# Reading the interface between a minibinder and an Enterococcus glutaredoxin domain

The target, a glutaredoxin domain-containing protein from Enterococcus: MITLYCKTNCIQCKKTKLFLDAHRIPYIEKNIEEKEEFREEVKLYGFQSVPVLIPNASTGLNPWFGFHADELRKLKQK

The starting design, a helical minibinder of 82 residues: GPTPEANQKVAILLAIVRMQRRRLRRARGNARRLRRLLRNVKRVIRVVKKMPAEPRLKRRALKAERRLYREVKRALKAAEAQ

Modelled complex:
Amino acid sequence: MITLYCKTNCIQCKKTKLFLDAHRIPYIEKNIEEKEEFREEVKLYGFQSVPVLIPNASTGLNPWFGFHADELRKLKQK
Amino acid sequence: GPTPEANQKVAILLAIVRMQRRRLRRARGNARRLRRLLRNVKRVIRVVKKMPAEPRLKRRALKAERRLYREVKRALKAAEAQ
Repeated sequence: MITLYCKTNCIQCKKTKLFLDAHRIPYIEKNIEEKEEFREEVKLYGFQSVPVLIPNASTGLNPWFGFHADELRKLKQK
Repeated sequence: GPTPEANQKVAILLAIVRMQRRRLRRARGNARRLRRLLRNVKRVIRVVKKMPAEPRLKRRALKAERRLYREVKRALKAAEAQ
């Protein structure tokens, strides 16, 4: 299961969600404005801002910050 | 006992070690970036030690992070000597 950390009024978050939705890639959304716990998780994983995407463990892909279409396309692999 | 939530978090922290190693390589000679990385690695170790996760998973994560801690600390000492 993919996890996406996001916030409101965030263009890169919107672009990432649009890509995932358009390609019907399921994910769990964690809005850092809703729980301090989510903000602390982002910091613990070594990031300072959102969006942060945690790929499925099975992909072997590293987490990343920002909107990255090239990384997102790897989530579509069969 | 171990919880699924704690296991997942530790597994994520283990997976980010590769990213932290890339950050170490890119930060060589930059004391400010190395101090920031060292703080992150120290925090991860502290958090993992307290997590109610599977012991074998915790051992793998701690082994990887403690090794990285020593490497970052050595790199920081070298950067500060310059």

The site combined the target's helical residues Glu41, Lys43, Leu44 and Tyr45, strand residues such as Thr3 and Ile54, and loops carrying Gly46, Phe47, Pro55, Ala57 and Gly60 through Pro63. The binder met it with its first and second helices.

All structures and outcomes here were computed rather than measured, with each change judged from a prediction of the complex. Each round altered the best design so far, called the parent. Below, residues belong to the binder unless marked as the target's.

## The surface around the target's Leu44 and Tyr45

Round 1 changed alanine 15 to asparagine and valine 47 to tryptophan. Ala15, on the first helix, grazed the target's Asn62, while Val47, on the second, rested against the target's Leu44. The pair was predicted to be tolerated, and the parent stayed. Asn15 hydrogen-bonded to the backbone of target Ala57, and Trp47 kept valine's contact, suggesting that both positions had some room.

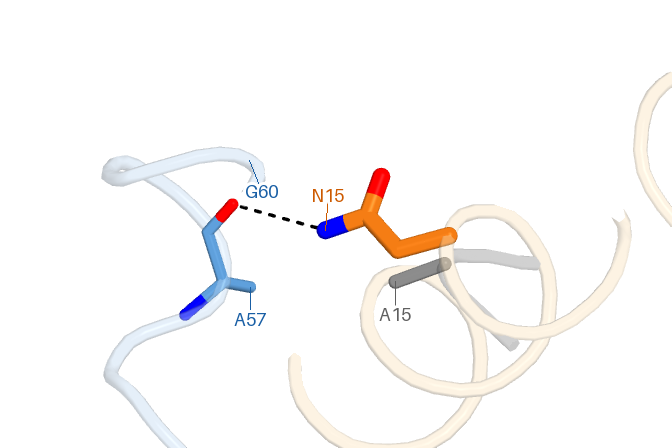
Alanine 15 to asparagine, with the old side chain gray, the new one orange, and the target's Ala57 and Gly60 blue. Throughout, dashed lines are the polar contacts of just the one model drawn; some don't hold up in repeat predictions, and the text doesn't count them.

Round 2 changed leucine 13 to alanine, methionine 19 to isoleucine and arginine 22 to alanine, all on the first helix. Leu13 lay against target Leu44 and Tyr45, Met19 met target Phe47, and Arg22 brushed target Asn62. Predicted binding was reduced. Ile19 reached target Phe47 and Pro63, but neither alanine held a contact. Losing leucine's nonpolar bulk was a plausible cause, though it was not tested alone.

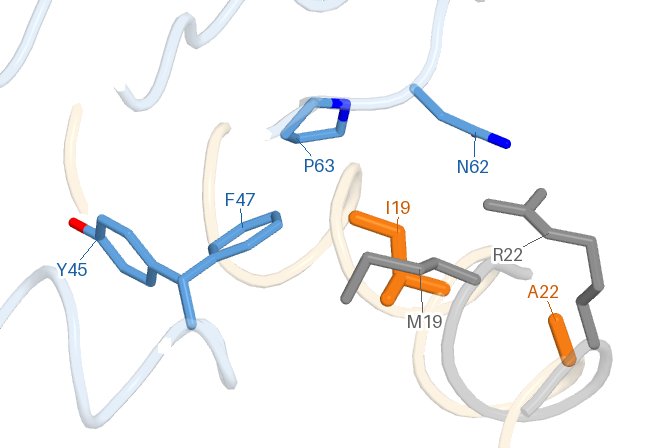
Methionine 19 to isoleucine and arginine 22 to alanine, with target Tyr45, Phe47, Asn62 and Pro63.

Round 3 changed lysine 9 to leucine and isoleucine 12 to asparagine, earlier in the same helix. Lys9 formed a salt bridge with target Glu41, and Ile12 sat against target Tyr45 and Ile54. The modelled interface improved, and this design became the parent. Leu9 only skimmed the target, whereas Asn12 kept isoleucine's contacts and added a hydrogen bond to target Tyr45. Met19 also reached target Asn62 and Pro63. An amide may have suited the partly polar tyrosine, but either change could have supplied the gain.

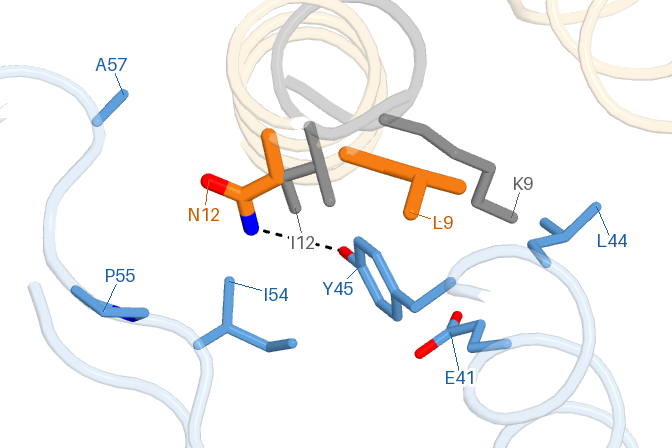
Isoleucine 12 to asparagine and lysine 9 to leucine, with target residues including Glu41, Tyr45 and Ile54.

Round 4 changed alanine 15, which now touched target Ala57, to methionine. Predicted binding was essentially unchanged, so alanine stayed. Met15 spread across target Ile54, Pro55 and Ala57. The extra packing may have only offset the cost of ordering a flexible side chain.

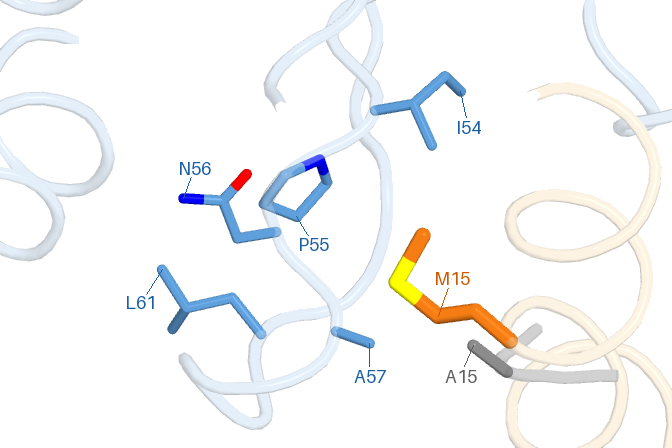
Alanine 15 to methionine, with target residues including Ile54, Pro55 and Ala57.

Round 5 changed asparagine 12 to phenylalanine, leucine 13 to valine and arginine 43 to leucine. Asn12 contacted target Tyr45 and Ile54, and Leu13 covered target Leu44 and Tyr45. Arg43, on the second helix, leaned on target Leu44 and formed a salt bridge with target Glu40. The combination was predicted to be severely damaging. The binder could no longer be placed reliably, so there were no contacts from which to assign blame.

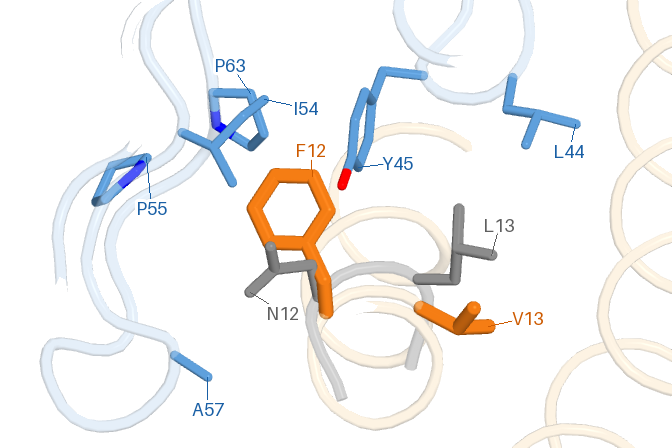
Asparagine 12 to phenylalanine and leucine 13 to valine, laid onto the parent's pose near target Leu44, Tyr45 and Ile54.

Round 6 changed leucine 9 to lysine, asparagine 12 to isoleucine and lysine 49 to glutamate. Leu9 skimmed target Glu41 and Tyr45, Asn12 hydrogen-bonded to that tyrosine, and Lys49, on the second helix, had no lasting contact. Predicted affinity was lower. The salt bridge to target Glu41 returned, while position 12 lost its hydrogen bond. This was consistent with round 3 run backwards, although the charge reversal at 49 could have contributed.

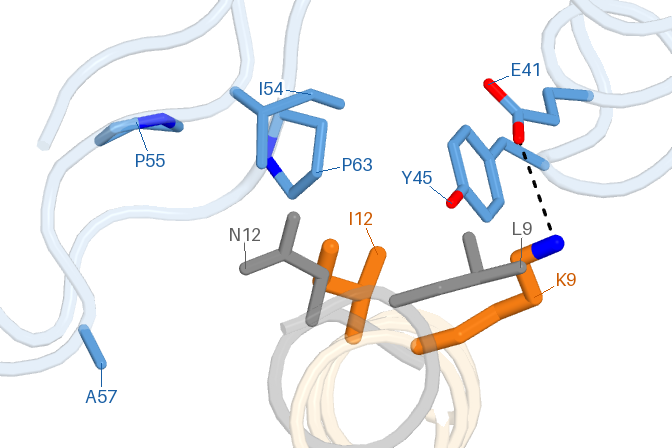
Asparagine 12 to isoleucine and leucine 9 to lysine, with target residues including Glu41, Tyr45 and Ile54.

## The first helix and the target's loops

Round 7 changed alanine 15, still against target Ala57, to lysine. This was computed to be unfavorable. Lys15 kept that contact and hydrogen-bonded to the backbone of target Pro55. Since asparagine and methionine had been tolerated here, positive charge was a likelier problem than size: a charged group gives up water at a cost that a hydrogen bond may not repay.

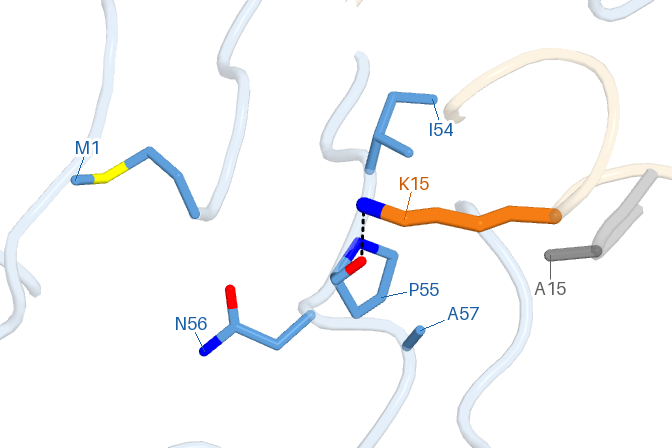
Alanine 15 to lysine, with target residues including Ile54, Pro55 and Ala57.

Round 8 changed isoleucine 16, which touched target Tyr45 and Pro63, to alanine. The change was predicted to be advantageous and was carried forward. Ala16 retained only the tyrosine contact, Leu9 settled against target Glu41, and Asn12 lost its hydrogen bond to target Tyr45. The contacts did not clearly explain the gain; perhaps a small, helix-favoring residue let the helix sit more comfortably.

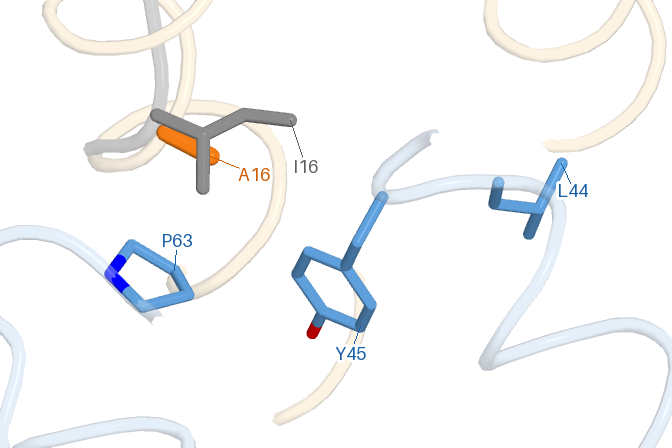
Isoleucine 16 to alanine, with target Leu44, Tyr45 and Pro63.

Round 9 changed methionine 19 to isoleucine. In the new parent, Met19 spanned target Tyr45, Phe47, Asn62 and Pro63. Predicted binding was about unchanged, and methionine remained. Ile19 touched only target Phe47 and Pro63, suggesting that covering those nonpolar rings was sufficient. It also made isoleucine a less likely culprit in round 2.

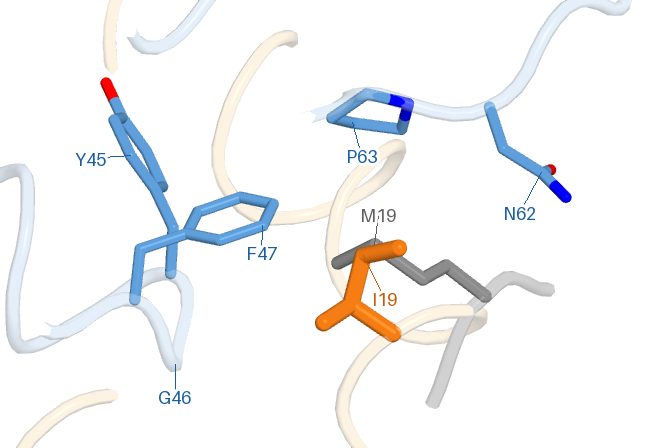
Methionine 19 to isoleucine, with target Tyr45, Gly46, Phe47, Asn62 and Pro63.

Round 10 changed arginine 18 to lysine. Arg18 hydrogen-bonded to target Asn62 and the backbone of target Gly60. The change was predicted to be tolerated but was not adopted. Lys18 kept only the backbone bond, so another long, positively charged donor apparently served about as well.

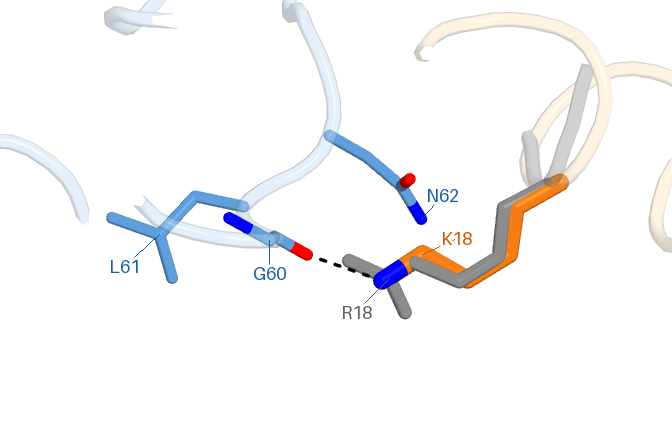
Arginine 18 to lysine, with target Gly60, Leu61 and Asn62.

Round 11 changed arginine 23 to tryptophan. Arg23 lay over target Gly46 and hydrogen-bonded to the backbone of target Tyr45. The modelled interface deteriorated. Trp23 still covered the glycine but made no hydrogen bond. Arginine probably suited this stretch of backbone better, although its bond had also vanished in round 9 without penalty, so charge or shape may have mattered too.

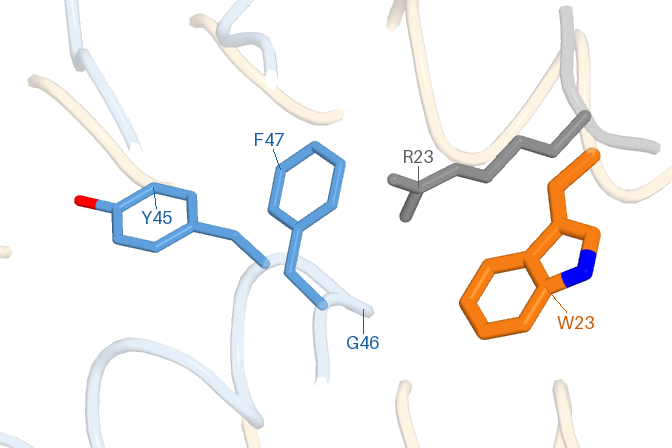
Arginine 23 to tryptophan, with target Tyr45, Gly46 and Phe47.

## The end of the target's helix

Round 12 changed valine 47, resting on target Leu44, to leucine. Predicted affinity was lower. Leu47 barely reached that residue, and Leu13 lost contact with it. Bulk alone was an unlikely explanation, given the tryptophan tolerated in round 1; leucine's particular shape may have disturbed the local packing.

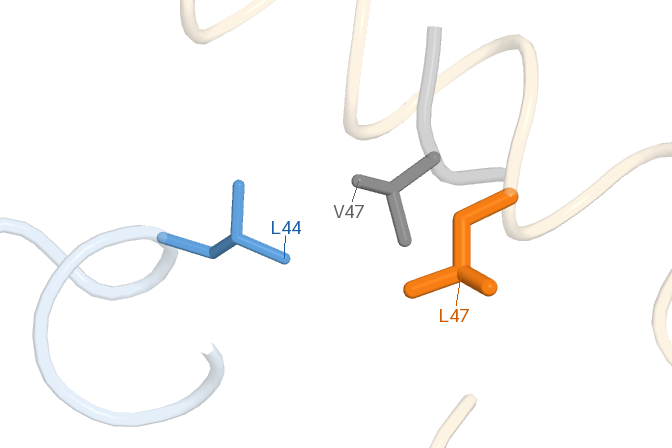
Valine 47 to leucine, with target Leu44.

Round 13 changed arginine 23, the partner of target Tyr45 and Gly46, to valine. This was computed to be strongly unfavorable. Val23 made no consistent contact with the target. Together with the milder loss from tryptophan, which still touched the glycine, this suggested that the position needed reach as well as polarity.

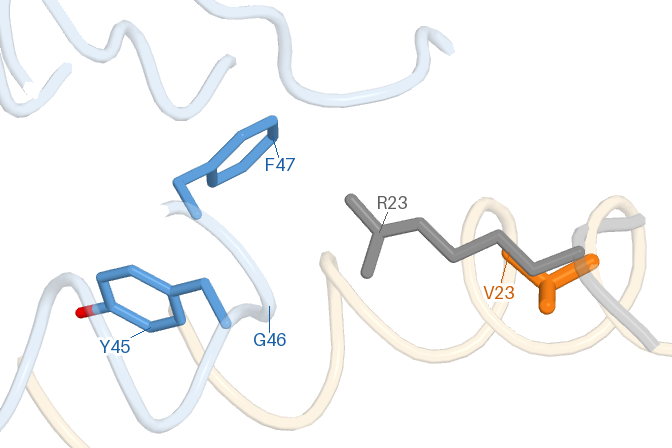
Arginine 23 to valine, with target Tyr45, Gly46 and Phe47.

Round 14 changed asparagine 40 to tyrosine. From the second helix, Asn40 hydrogen-bonded to the backbone of target Lys43 and Leu44. Predicted binding was greatly reduced. Yet Tyr40 made backbone hydrogen bonds from target Lys43 through Gly46 and added packing, while Arg23 lost its bond to target Tyr45. The contacts did not account for so large a loss. Possibly the ring crowded a spot that a compact amide fitted neatly.

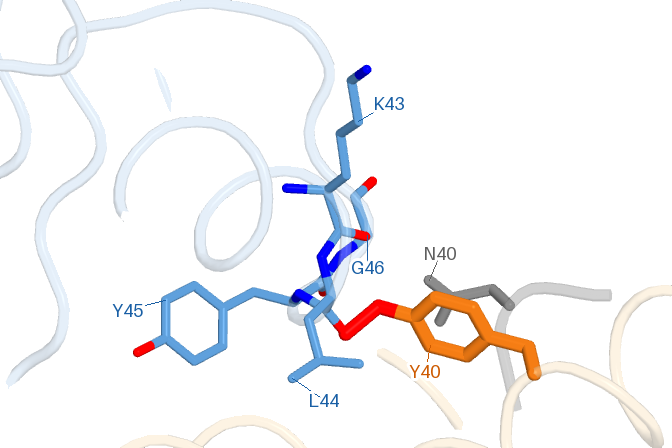
Asparagine 40 to tyrosine, with target Lys43, Leu44, Tyr45 and Gly46.

## Across both binder helices

Round 15 changed arginine 18 to tyrosine, glutamine 20 to leucine and arginine 43 to isoleucine. Arg18 bonded to target Gly60 and Asn62, Gln20 grazed target Leu44 and Tyr45, and Arg43 leaned on target Leu44. The modelled interface deteriorated sharply. Tyr18 touched target Asn62 without arginine's hydrogen bonds, Leu20 made only glancing contact, and Ile43 still met target Leu44. Losing the arginines' polar groups may have been costly, but the effects could not be separated.

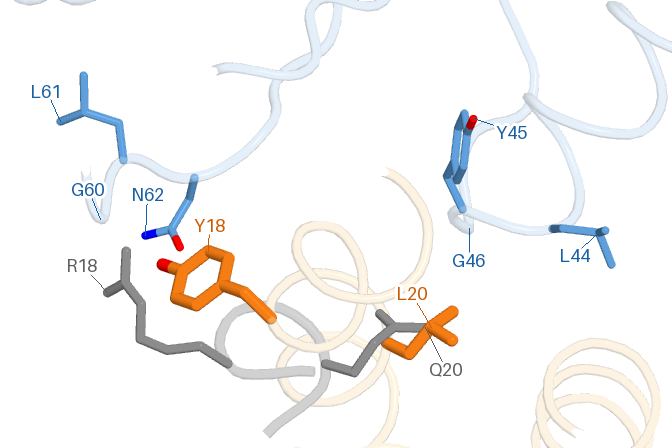
Arginine 18 to tyrosine and glutamine 20 to leucine, with target residues including Leu44, Tyr45, Gly60 and Asn62.

Round 16 changed leucine 9 to lysine and arginine 43 to methionine. The old residues rested on target Glu41 and Leu44, respectively. Predicted affinity was much lower. Lys9 restored its salt bridge and Met43 kept arginine's packing, but Met19 slipped off target Asn62 and Pro63. Either change could have been responsible; a salt bridge, which competes with water, need not bring a net gain.

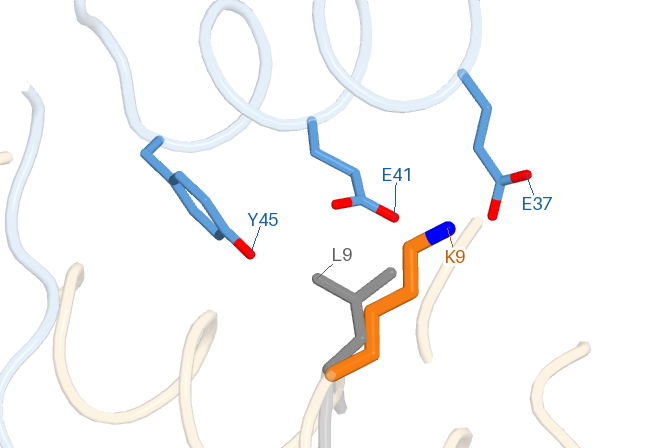
Leucine 9 to lysine, with target Glu37, Glu41 and Tyr45.

Round 17 changed methionine 19 to serine, arginine 43 to glycine and valine 44 to methionine. Met19 spanned target Tyr45, Phe47, Asn62 and Pro63, while Arg43 and Val44 touched target Leu44. The set was predicted to be highly damaging. Ser19 reached only target Asn62, Gly43 scarcely met the target, and Met44 kept valine's contact. Lost nonpolar packing and glycine's tendency to loosen a helix were both plausible causes.

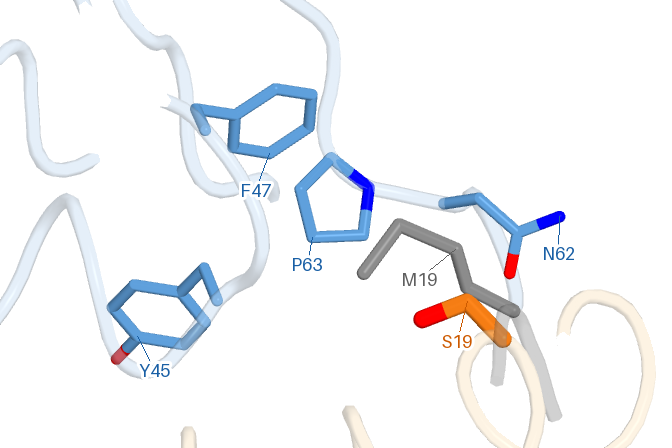
Methionine 19 to serine, with target Tyr45, Phe47, Asn62 and Pro63.

Round 18 changed leucine 13, lying across target Leu44 and Tyr45, to phenylalanine. This was computed to be unfavorable. Phe13 kept the same partners, while Gln8 newly reached target Met1 and Ile28, hinting that the ring shifted the helix. Alanine and valine had also appeared here in poorer designs, consistent with a preference for leucine's size.

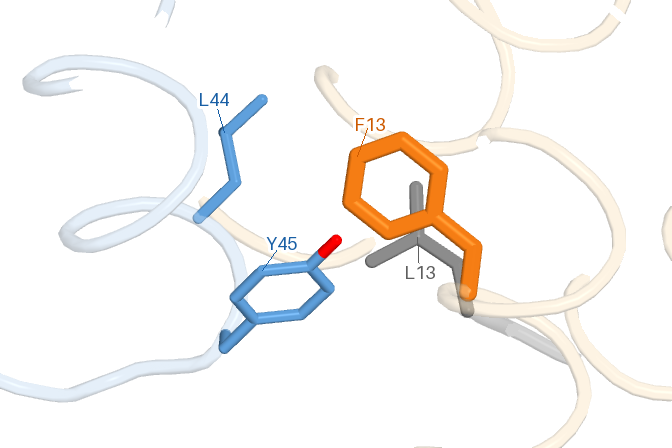
Leucine 13 to phenylalanine, with target Leu44 and Tyr45.

Round 19 changed glutamine 20 to phenylalanine, valine 47 to lysine and glutamate 65 to tyrosine. Gln20 brushed target Leu44 and Tyr45, Val47 rested on target Leu44, and Glu65, on the third helix, had no stable contact. Predicted binding was improved, and all three changes were kept. Phe20 packed against target Tyr45, Lys47 still met target Leu44, and Tyr65 stayed out of the interface. Packing between aromatic rings was an appealing explanation, but no variant isolated it.

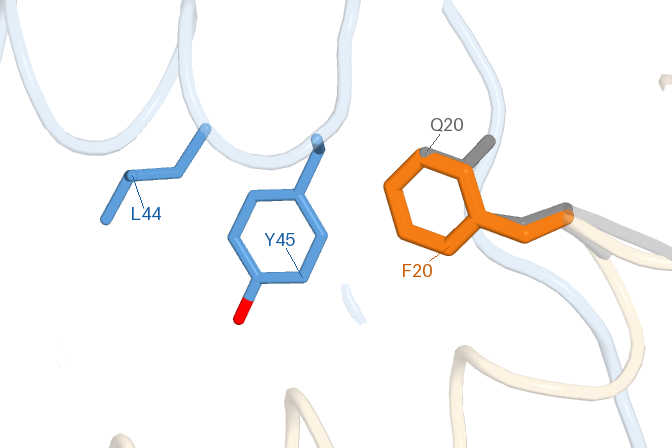
Glutamine 20 to phenylalanine, with target Leu44 and Tyr45.

## The whole interface

Round 19 gave the best design, with a confidently modelled interface and much higher predicted affinity than the start. It carried Leu9 and Asn12 from round 3, Ala16 from round 8, and the new Phe20, Lys47 and Tyr65.

Its sequence: GPTPEANQLVANLLAAVRMFRRRLRRARGNARRLRRLLRNVKRVIRKVKKMPAEPRLKRRALKAYRRLYREVKRALKAAEAQ

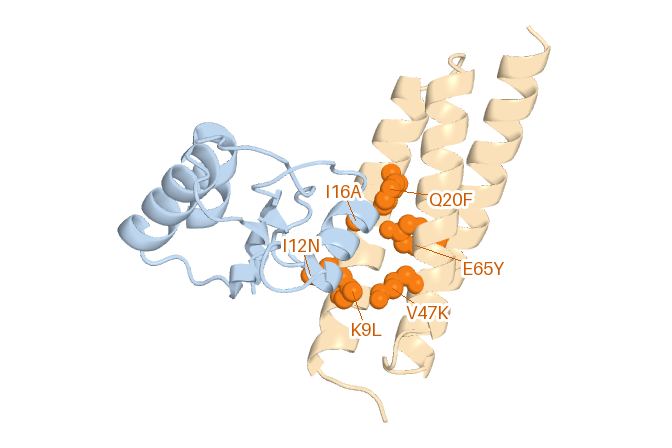
The final complex, with the target pale blue, the binder pale orange and side chains that differ from the start as orange spheres.

The predictions favored a binder that fitted closely around the target's Leu44 and Tyr45, with leucine at 13, a small residue at 16 and possibly an aromatic ring at 20, supported by positions 43, 44 and 47. They preferred Leu9 and Asn12 as a pair, and accepted nonpolar methionine or isoleucine at 19 against the target's Phe47 and Pro63. Around this core, they favored hydrogen-bond donors facing the target's backbone: a long arginine at 23, a compact asparagine at 40, and arginine or lysine at 18.

They disfavored phenylalanine at 13, lysine at 15, tryptophan or valine at 23, tyrosine at 40 and leucine at 47. Every design lacking Arg43 had much lower predicted affinity, so keeping it appeared prudent, although it was never changed alone. Overall, the predictions favored side chains sized to their place over those that merely made more contacts.